Client: The target is a START-like domain-containing protein from Spirosomataceae.

Target sequence: MTKHKFVTEFPFKTSPKVLFNYINSAGGLQQWFANHVSIDSDQNYIFEWDETLHKATHVSRPGKSARFDFLDADEGNSLEFKLILGELDGSTYLRISDTSDNDDDDELQDLWEGLISDLKDIVGG

Starting minibinder: NEEEKEKKIEEIFKEIDEAEKETQKFMQIMMLAFQYRAIKAIEEGESEEELRESFEALRRRFRSYMEYMREELEELLEELEKILKA

Here is the predicted structure of the unmutated complex.
């Protein structure tokens, strides 16, 4: 199977500094993205969904982006969260790049809309 | 217009410069991490297998970061090409 890259963007009213804490930390991601998030001794992120653990490497550009490349059974899957500043309107946009075996863009958009709705409730918009 | 194009080009080169500086800082951090891990392995008398395992995580992080920065720089270069074609 070939991996499929899905890209979507969402506007936020909160500042990029505040939003970055929610895309680039275990504590932040745990509040909206996964049931549990921890970091192992090798600095890998471990995400739990439905009692299943998923391990990923983590790299980031401070204040700008976070990238997770999944390992083991999920190898080839990745997530990128990138903050984009709207110069004219002052809005912060979150760009999500989700690479996986799922090629159903409508399903992926619905899933991300639900997750982002939770995040917006936490950060105030 | 030409002033807007020039401003966009300047912004792209500033982003490239930032990415280069970030990469240099990361390389310095990784070099220190490799050195520290090697010193700990010698001090504790770690086996060849223990040393290999301890460095594999560092190698994986290094590869992930360098590939990500390569992708970021390519995206910036593609953006520049679009502006120059316009």

Consultant: All structures and effects on binding here are computed estimates, untested by experiment.

Client: The first design combines E18L, E22M and R60Y. The binder's E18 and E22 form salt bridges with target K64 and R61, respectively, and its R60 rests against target T57 and L71. For predicted binding, is this an improvement or a regression?

Consultant: A large predicted regression, with no reliable docking position. Removing two acids that face basic residues may be costly, but the tyrosine could also contribute.

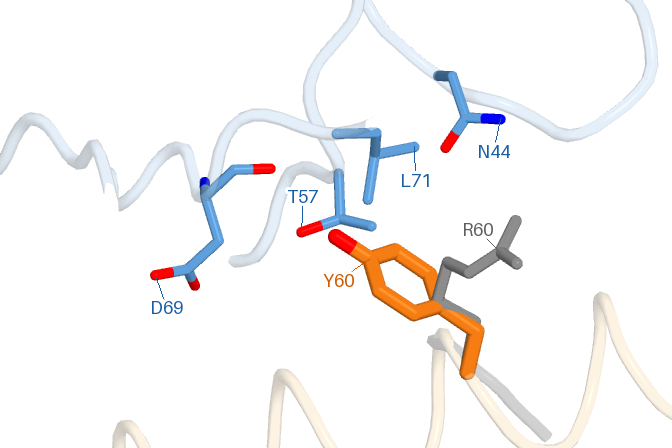
R60Y overlaid on the earlier pose near target T57 and L71, with the old side chain gray, the new one orange and target residues blue. Here and below, any dashes link polar atoms that lie close in one sampled model; the text follows the consensus of the predictions, so the two can differ.

Client: Binder S64, in helix 2, hydrogen-bonds to target T57. Would S64P make the binder better?

Consultant: Probably not; it looks far worse, and its placement becomes uncertain. Proline lacks both the hydroxyl and a backbone NH, so it likely distorts this contact helix.

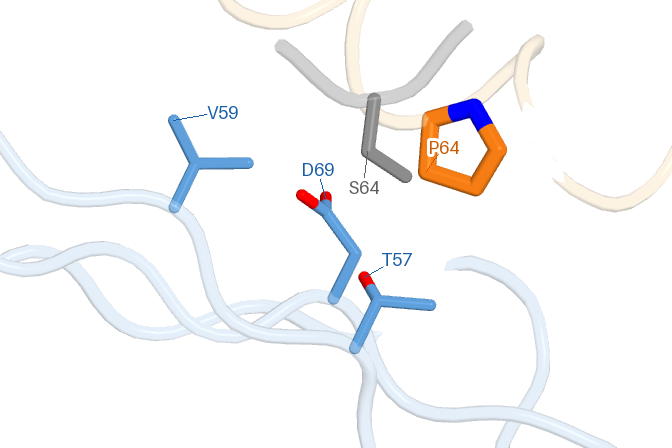
S64P beside target T57, V59 and D69.

Client: Binder E22 pairs with target R61, E71 with target R67, and E72 with target R61 and K82. If we introduce E22S, E71R and E72Y, should we expect improvement?

Consultant: No, expect a steep decline. No convincing complex emerges, plausibly because three acids facing a basic patch are gone and an arginine adds repulsion.

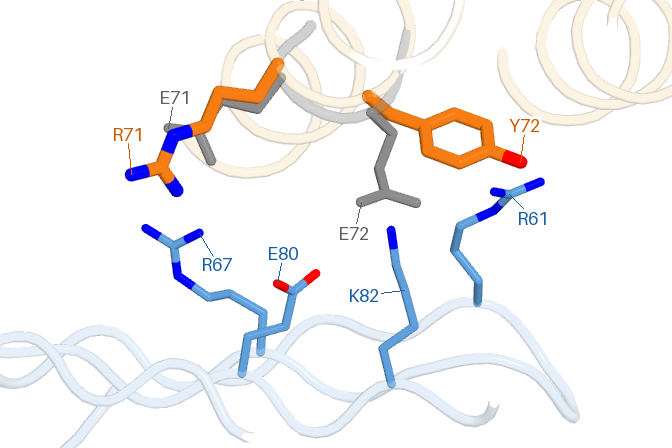
E72Y and E71R overlaid on the earlier pose near target R61, R67, E80 and K82.

Client: Binder A19, in helix 1, only grazes target R61. Is the A19L design predicted to bind weaker or stronger?

Consultant: Stronger, most likely. Leucine packs against that arginine, probably reaching the nonpolar part of its side chain better than alanine can. This design becomes the running best.

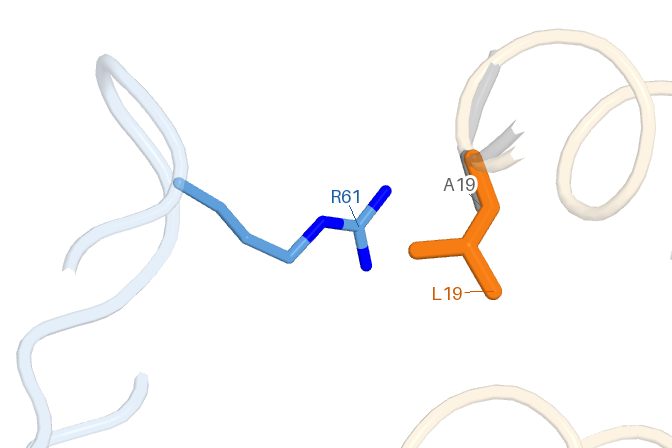
A19L beside target R61.

Client: Binder E22 packs and pairs with target R61, E72 bridges target R61 and K82, and R60 lies against target T57 and L71. Is E22I with R60W and E72D an upgrade?

Consultant: No, it's a major predicted downgrade, without a dependable binding mode. Lost charge, tryptophan's bulk and the shorter acid are all possible causes.

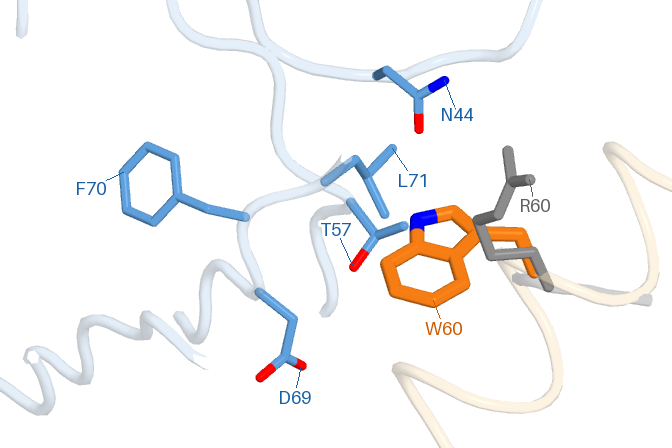
R60W overlaid on the earlier pose near target T57, D69 and L71.

Client: Binder R60 touches target T57 and L71, E71 pairs with target R67, and E75 with target K82 and R95. Would a design with R60L, E71L and E75N be preferred?

Consultant: No, the running best is predicted to bind far better. This design finds no clear position on the target. Neutralizing two acids probably hurts, though losing R60 may matter too.

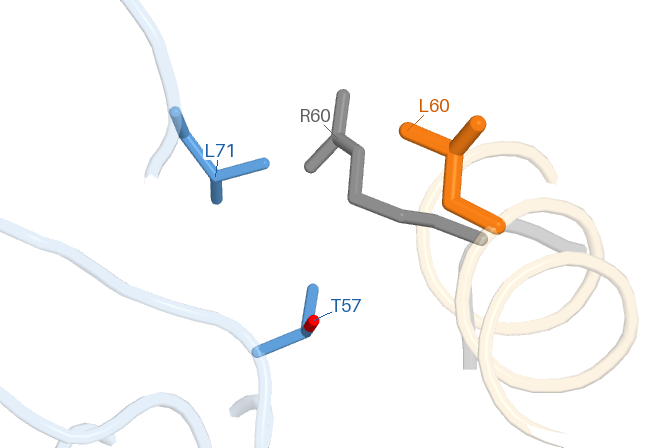
R60L overlaid on the earlier pose near target T57 and L71.

Client: Binder Y65 packs against target V59. Is Y65F an improvement or a regression?

Consultant: Neither; it is predicted to perform on par. Phenylalanine keeps the contact, suggesting the hydroxyl is dispensable. The running best stays unchanged.

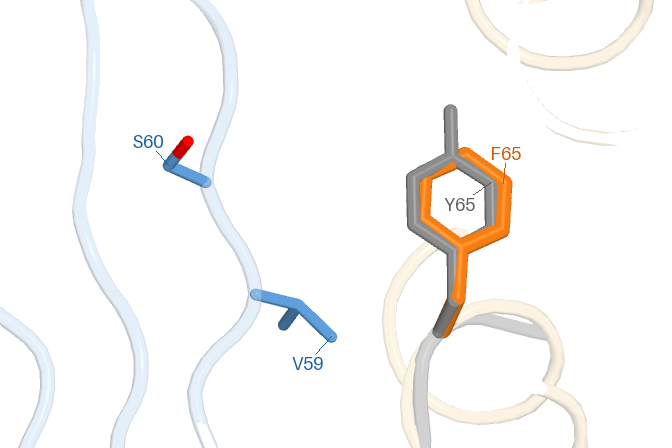
Y65F beside target V59 and S60.

Client: Binder E22 engages target R61, M31 has no lasting contact, and Y65 meets target V59. Would E22D, M31A and Y65F make the binder better?

Consultant: Probably not; it looks unchanged, so none is kept. D22 pairs with target R61 and K64, F65 holds target V59, and A31 contributes no contact. The new bridge may be offset by losses: binder E15 lets go of target K64, and neither D22 nor E72 packs against target R61.

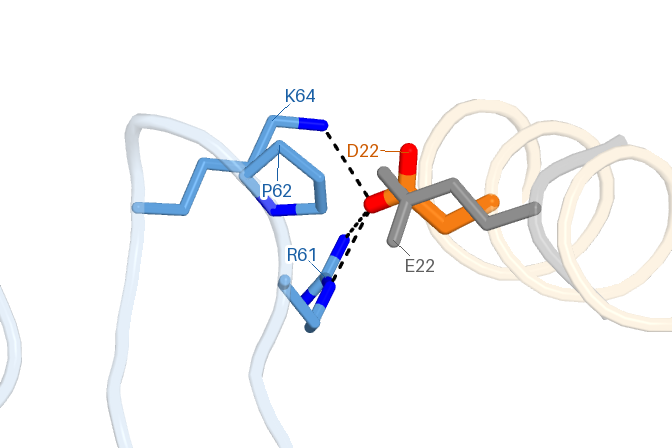
E22D beside target R61, P62 and K64.

Client: Binder S54 has no regular partner, while E22 and Y65 touch target R61 and V59. With E22D, S54H and Y65F, should we expect improvement?

Consultant: Yes, improvement is expected, and all three carry forward. H54 packs against and hydrogen-bonds to target D42, in a loop. D22 resembles the previous design but also packs against target R61; the E15 and E72 losses recur. Histidine's added contact is the likeliest explanation, although that design also differed at binder position 31.

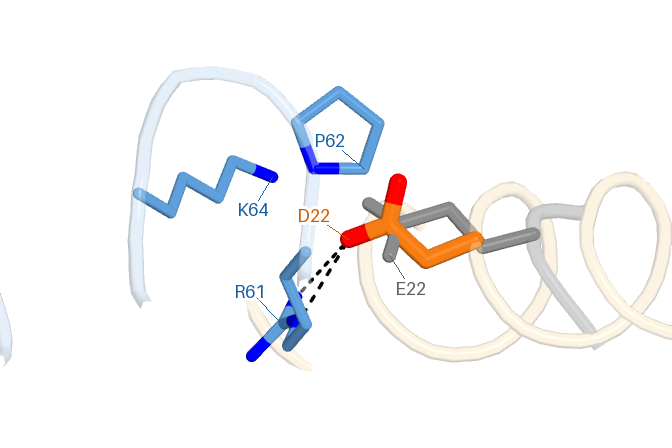
E22D beside target R61, P62 and K64.

Client: Binder D22 pairs with target R61 and K64, E71 with target R67, and E72 with target R61 and K82. Would a design with D22E, E71P and E72D be expected to bind weaker or stronger?

Consultant: Much weaker, most likely, with no trustworthy arrangement of the two chains. Proline is the main suspect, since it removes a charge and can disrupt helix 2.

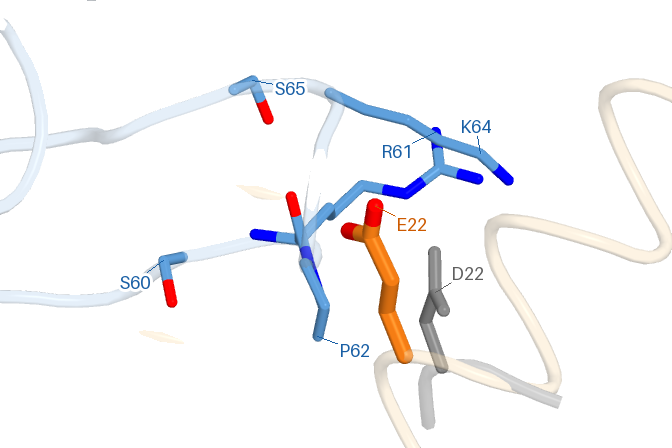
D22E overlaid on the earlier pose near target R61, P62 and K64.

Client: Binder E72 bridges target R61 and K82, close to the like-charged target E80. Is E72D alone an upgrade?

Consultant: No, it's a predicted downgrade. D72 keeps target R61 but loses K82, perhaps because its shorter side chain cannot span both in this setting. New hydrogen bonds, from binder R61 to the target H58 backbone and binder S64 to target D69, apparently don't compensate.

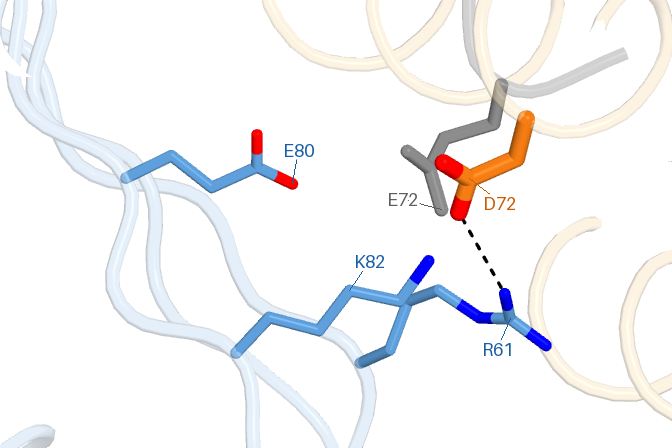
E72D beside target R61, E80 and K82.

Client: Binder E48 has no stable contact. Y68 packs against target R61, R67 and E80 and hydrogen-bonds to target S65 and E80, while E72 bridges target R61 and K82. Would E48Q, Y68M and E72D be preferred?

Consultant: Yes, this is predicted to bind better and becomes the running best. M68 lies against target V59, S60, R67 and E80, D72 makes both bridges, and Q48 has no steady partner. Binder F26 and S64 now touch target V59, and binder R61 touches target T57, which S64 no longer hydrogen-bonds. Flexible methionine may let the helix settle closer, bringing aspartate within reach, though its effect isn't isolated.

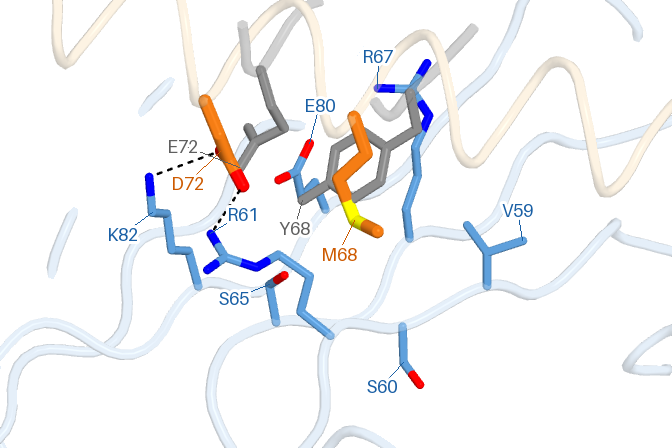
Y68M and E72D among target V59, S60, R61, R67, E80 and K82.

Client: Binder E18 packs and pairs with target K64, D22 does likewise with target R61, and E67 rests on target R67. Are E18D, D22E and E67W an improvement or a regression?

Consultant: A predicted regression. D18 hardly reaches target K64, E22 keeps only its salt bridge, and W67 just brushes target R67. Binder F26, M68 and E71 also lose contacts with target V59, E80 and R67, respectively. Keeping charge apparently isn't enough when side-chain shapes change.

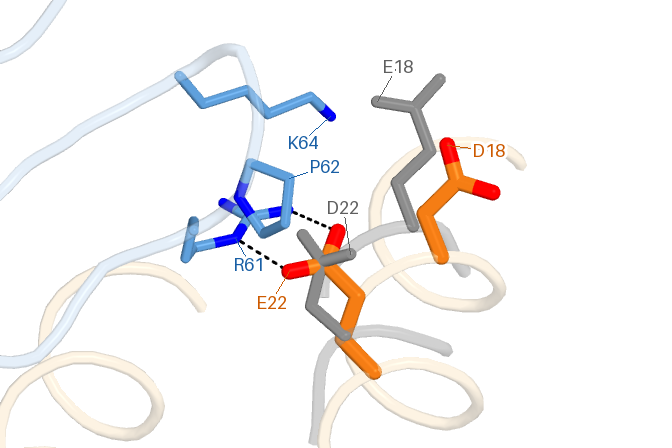
D22E and E18D beside target R61, P62 and K64.

Client: Binder E15 pairs with target K64, binder R61 packs against target Q43 and T57, and E67 against target R67. Would E15V, R61L and E67Q make the binder better?

Consultant: Probably not; it looks far worse. V15 gives up the bridge and only skims target R61, binder L61 meets target T57 and V59, and Q67 keeps its contact. Binder F26 loses target V59, H54 loses its hydrogen bond to target D42, and A57 stops touching that residue. Leucine may suit this polar edge poorly, but the blame can't be separated.

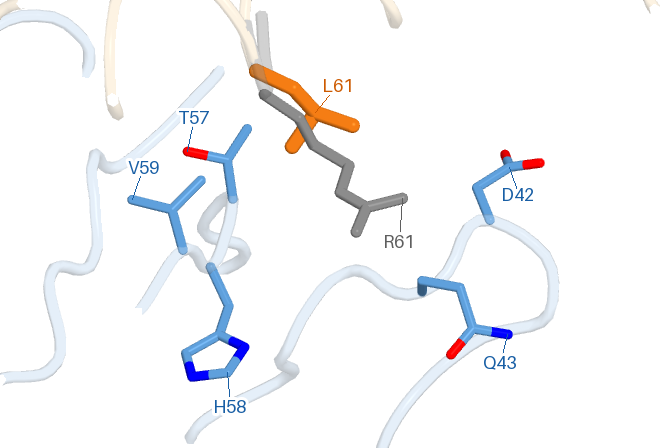
R61L among target D42, Q43, T57, H58 and V59.

Client: Binder H54 holds target D42, F65 touches target V59, and M68 covers target V59, S60, R67 and E80. With H54K, F65L and M68Q, should we expect improvement?

Consultant: No, expect a sharp decline. K54 scarcely meets target D42 despite their opposite charges, while L65 retains target V59. Q68 hydrogen-bonds to target S65 but packs only against R67, and binder S64 regains its bond to target T57. Those polar gains probably cannot replace the lost packing.

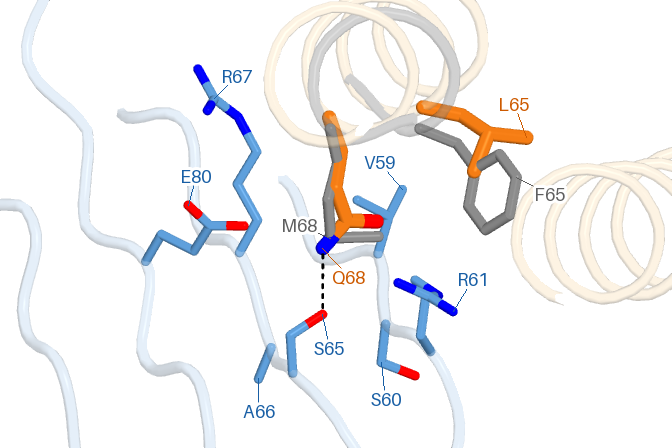
M68Q and F65L near target V59, S60, S65, R67 and E80.

Client: Binder K8 and I29 have no consistent contacts, and E67 packs against target R67. Is a design with K8R, I29E and E67V predicted to bind weaker or stronger?

Consultant: Stronger, most likely, making this the running best. R8 and E29 still lack steady partners, and V67 keeps the packing. Binder R61 gains a hydrogen bond to the target H58 backbone, and F65 reaches target R61. The contacts don't reveal which substitution helps.

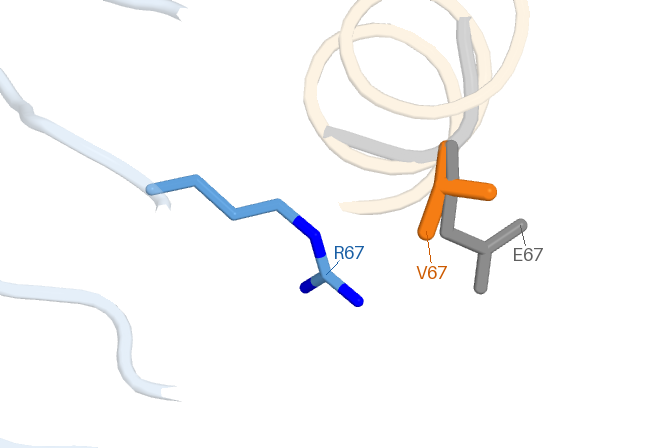
E67V beside target R67.

Client: Binder F26 packs against target V59 and A57 against target D42, while E71 pairs with target R67 near target E80. Is F26S with A57G and E71K an upgrade?

Consultant: No, it's a large predicted downgrade. S26 and G57 lose their contacts, and K71 pairs with target E80 but faces the like-charged R67. Binder R8 gains a bridge to target E87, D22 stops packing against target R61, and binder R61 shifts from target T57 and H58 to D42 and V59. Lost packing and charge repulsion probably both contribute.

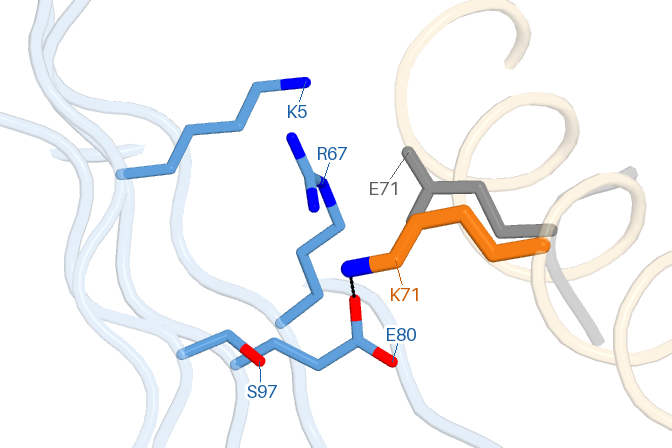
E71K near target K5, R67, E80 and S97.

Client: Which design is best overall?

Consultant: The one completed by K8R, I29E and E67V, which also carries A19L, E22D, E48Q, S54H, Y65F, Y68M and E72D. It is predicted to bind far better than the start, with a confidently modeled interface.

Final sequence: NEEEKEKRIEEIFKEIDELEKDTQKFMQEMMLAFQYRAIKAIEEGESQEELREHFEALRRRFRSFMVMMREDLEELLEELEKILKA

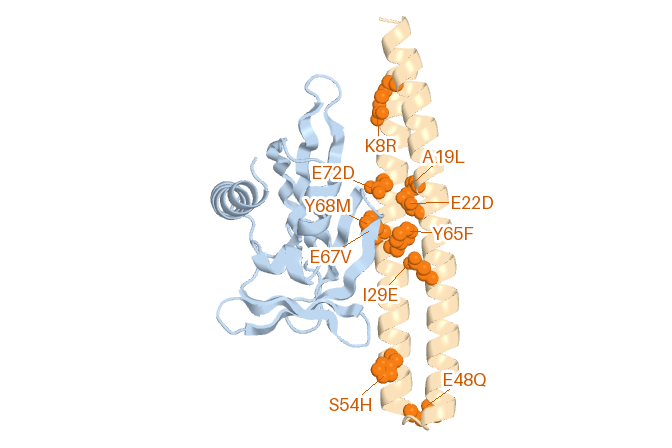
The final complex, with the target pale blue, the binder pale orange and side chains differing from the start as orange spheres.

Client: What does this target want from a binder?

Consultant: The predictions favor acids facing its basic residues: binder E18 for target K64, D22 for R61, E71 for R67, D72 for R61 and K82, and E75 for K82 and R95. Length depends on context, since aspartate at 72 hurts alone yet fits alongside M68.

They also favor nonpolar packing around target V59 and R61, from binder L19, F26, M68 and an aromatic ring at 65. At the polar edge, binder H54, A57 and R37 meet target D42, binder R60 and R61 cover target T57, and S64 bonds to target D69. Leucine at 19 is the only gain shown alone; most other preferences are inferred from combinations.

The predictions argue against proline in helix 2, removing or reversing the interface acids, replacing R60 with hydrophobic residues, and trading broad packing for small or polar side chains.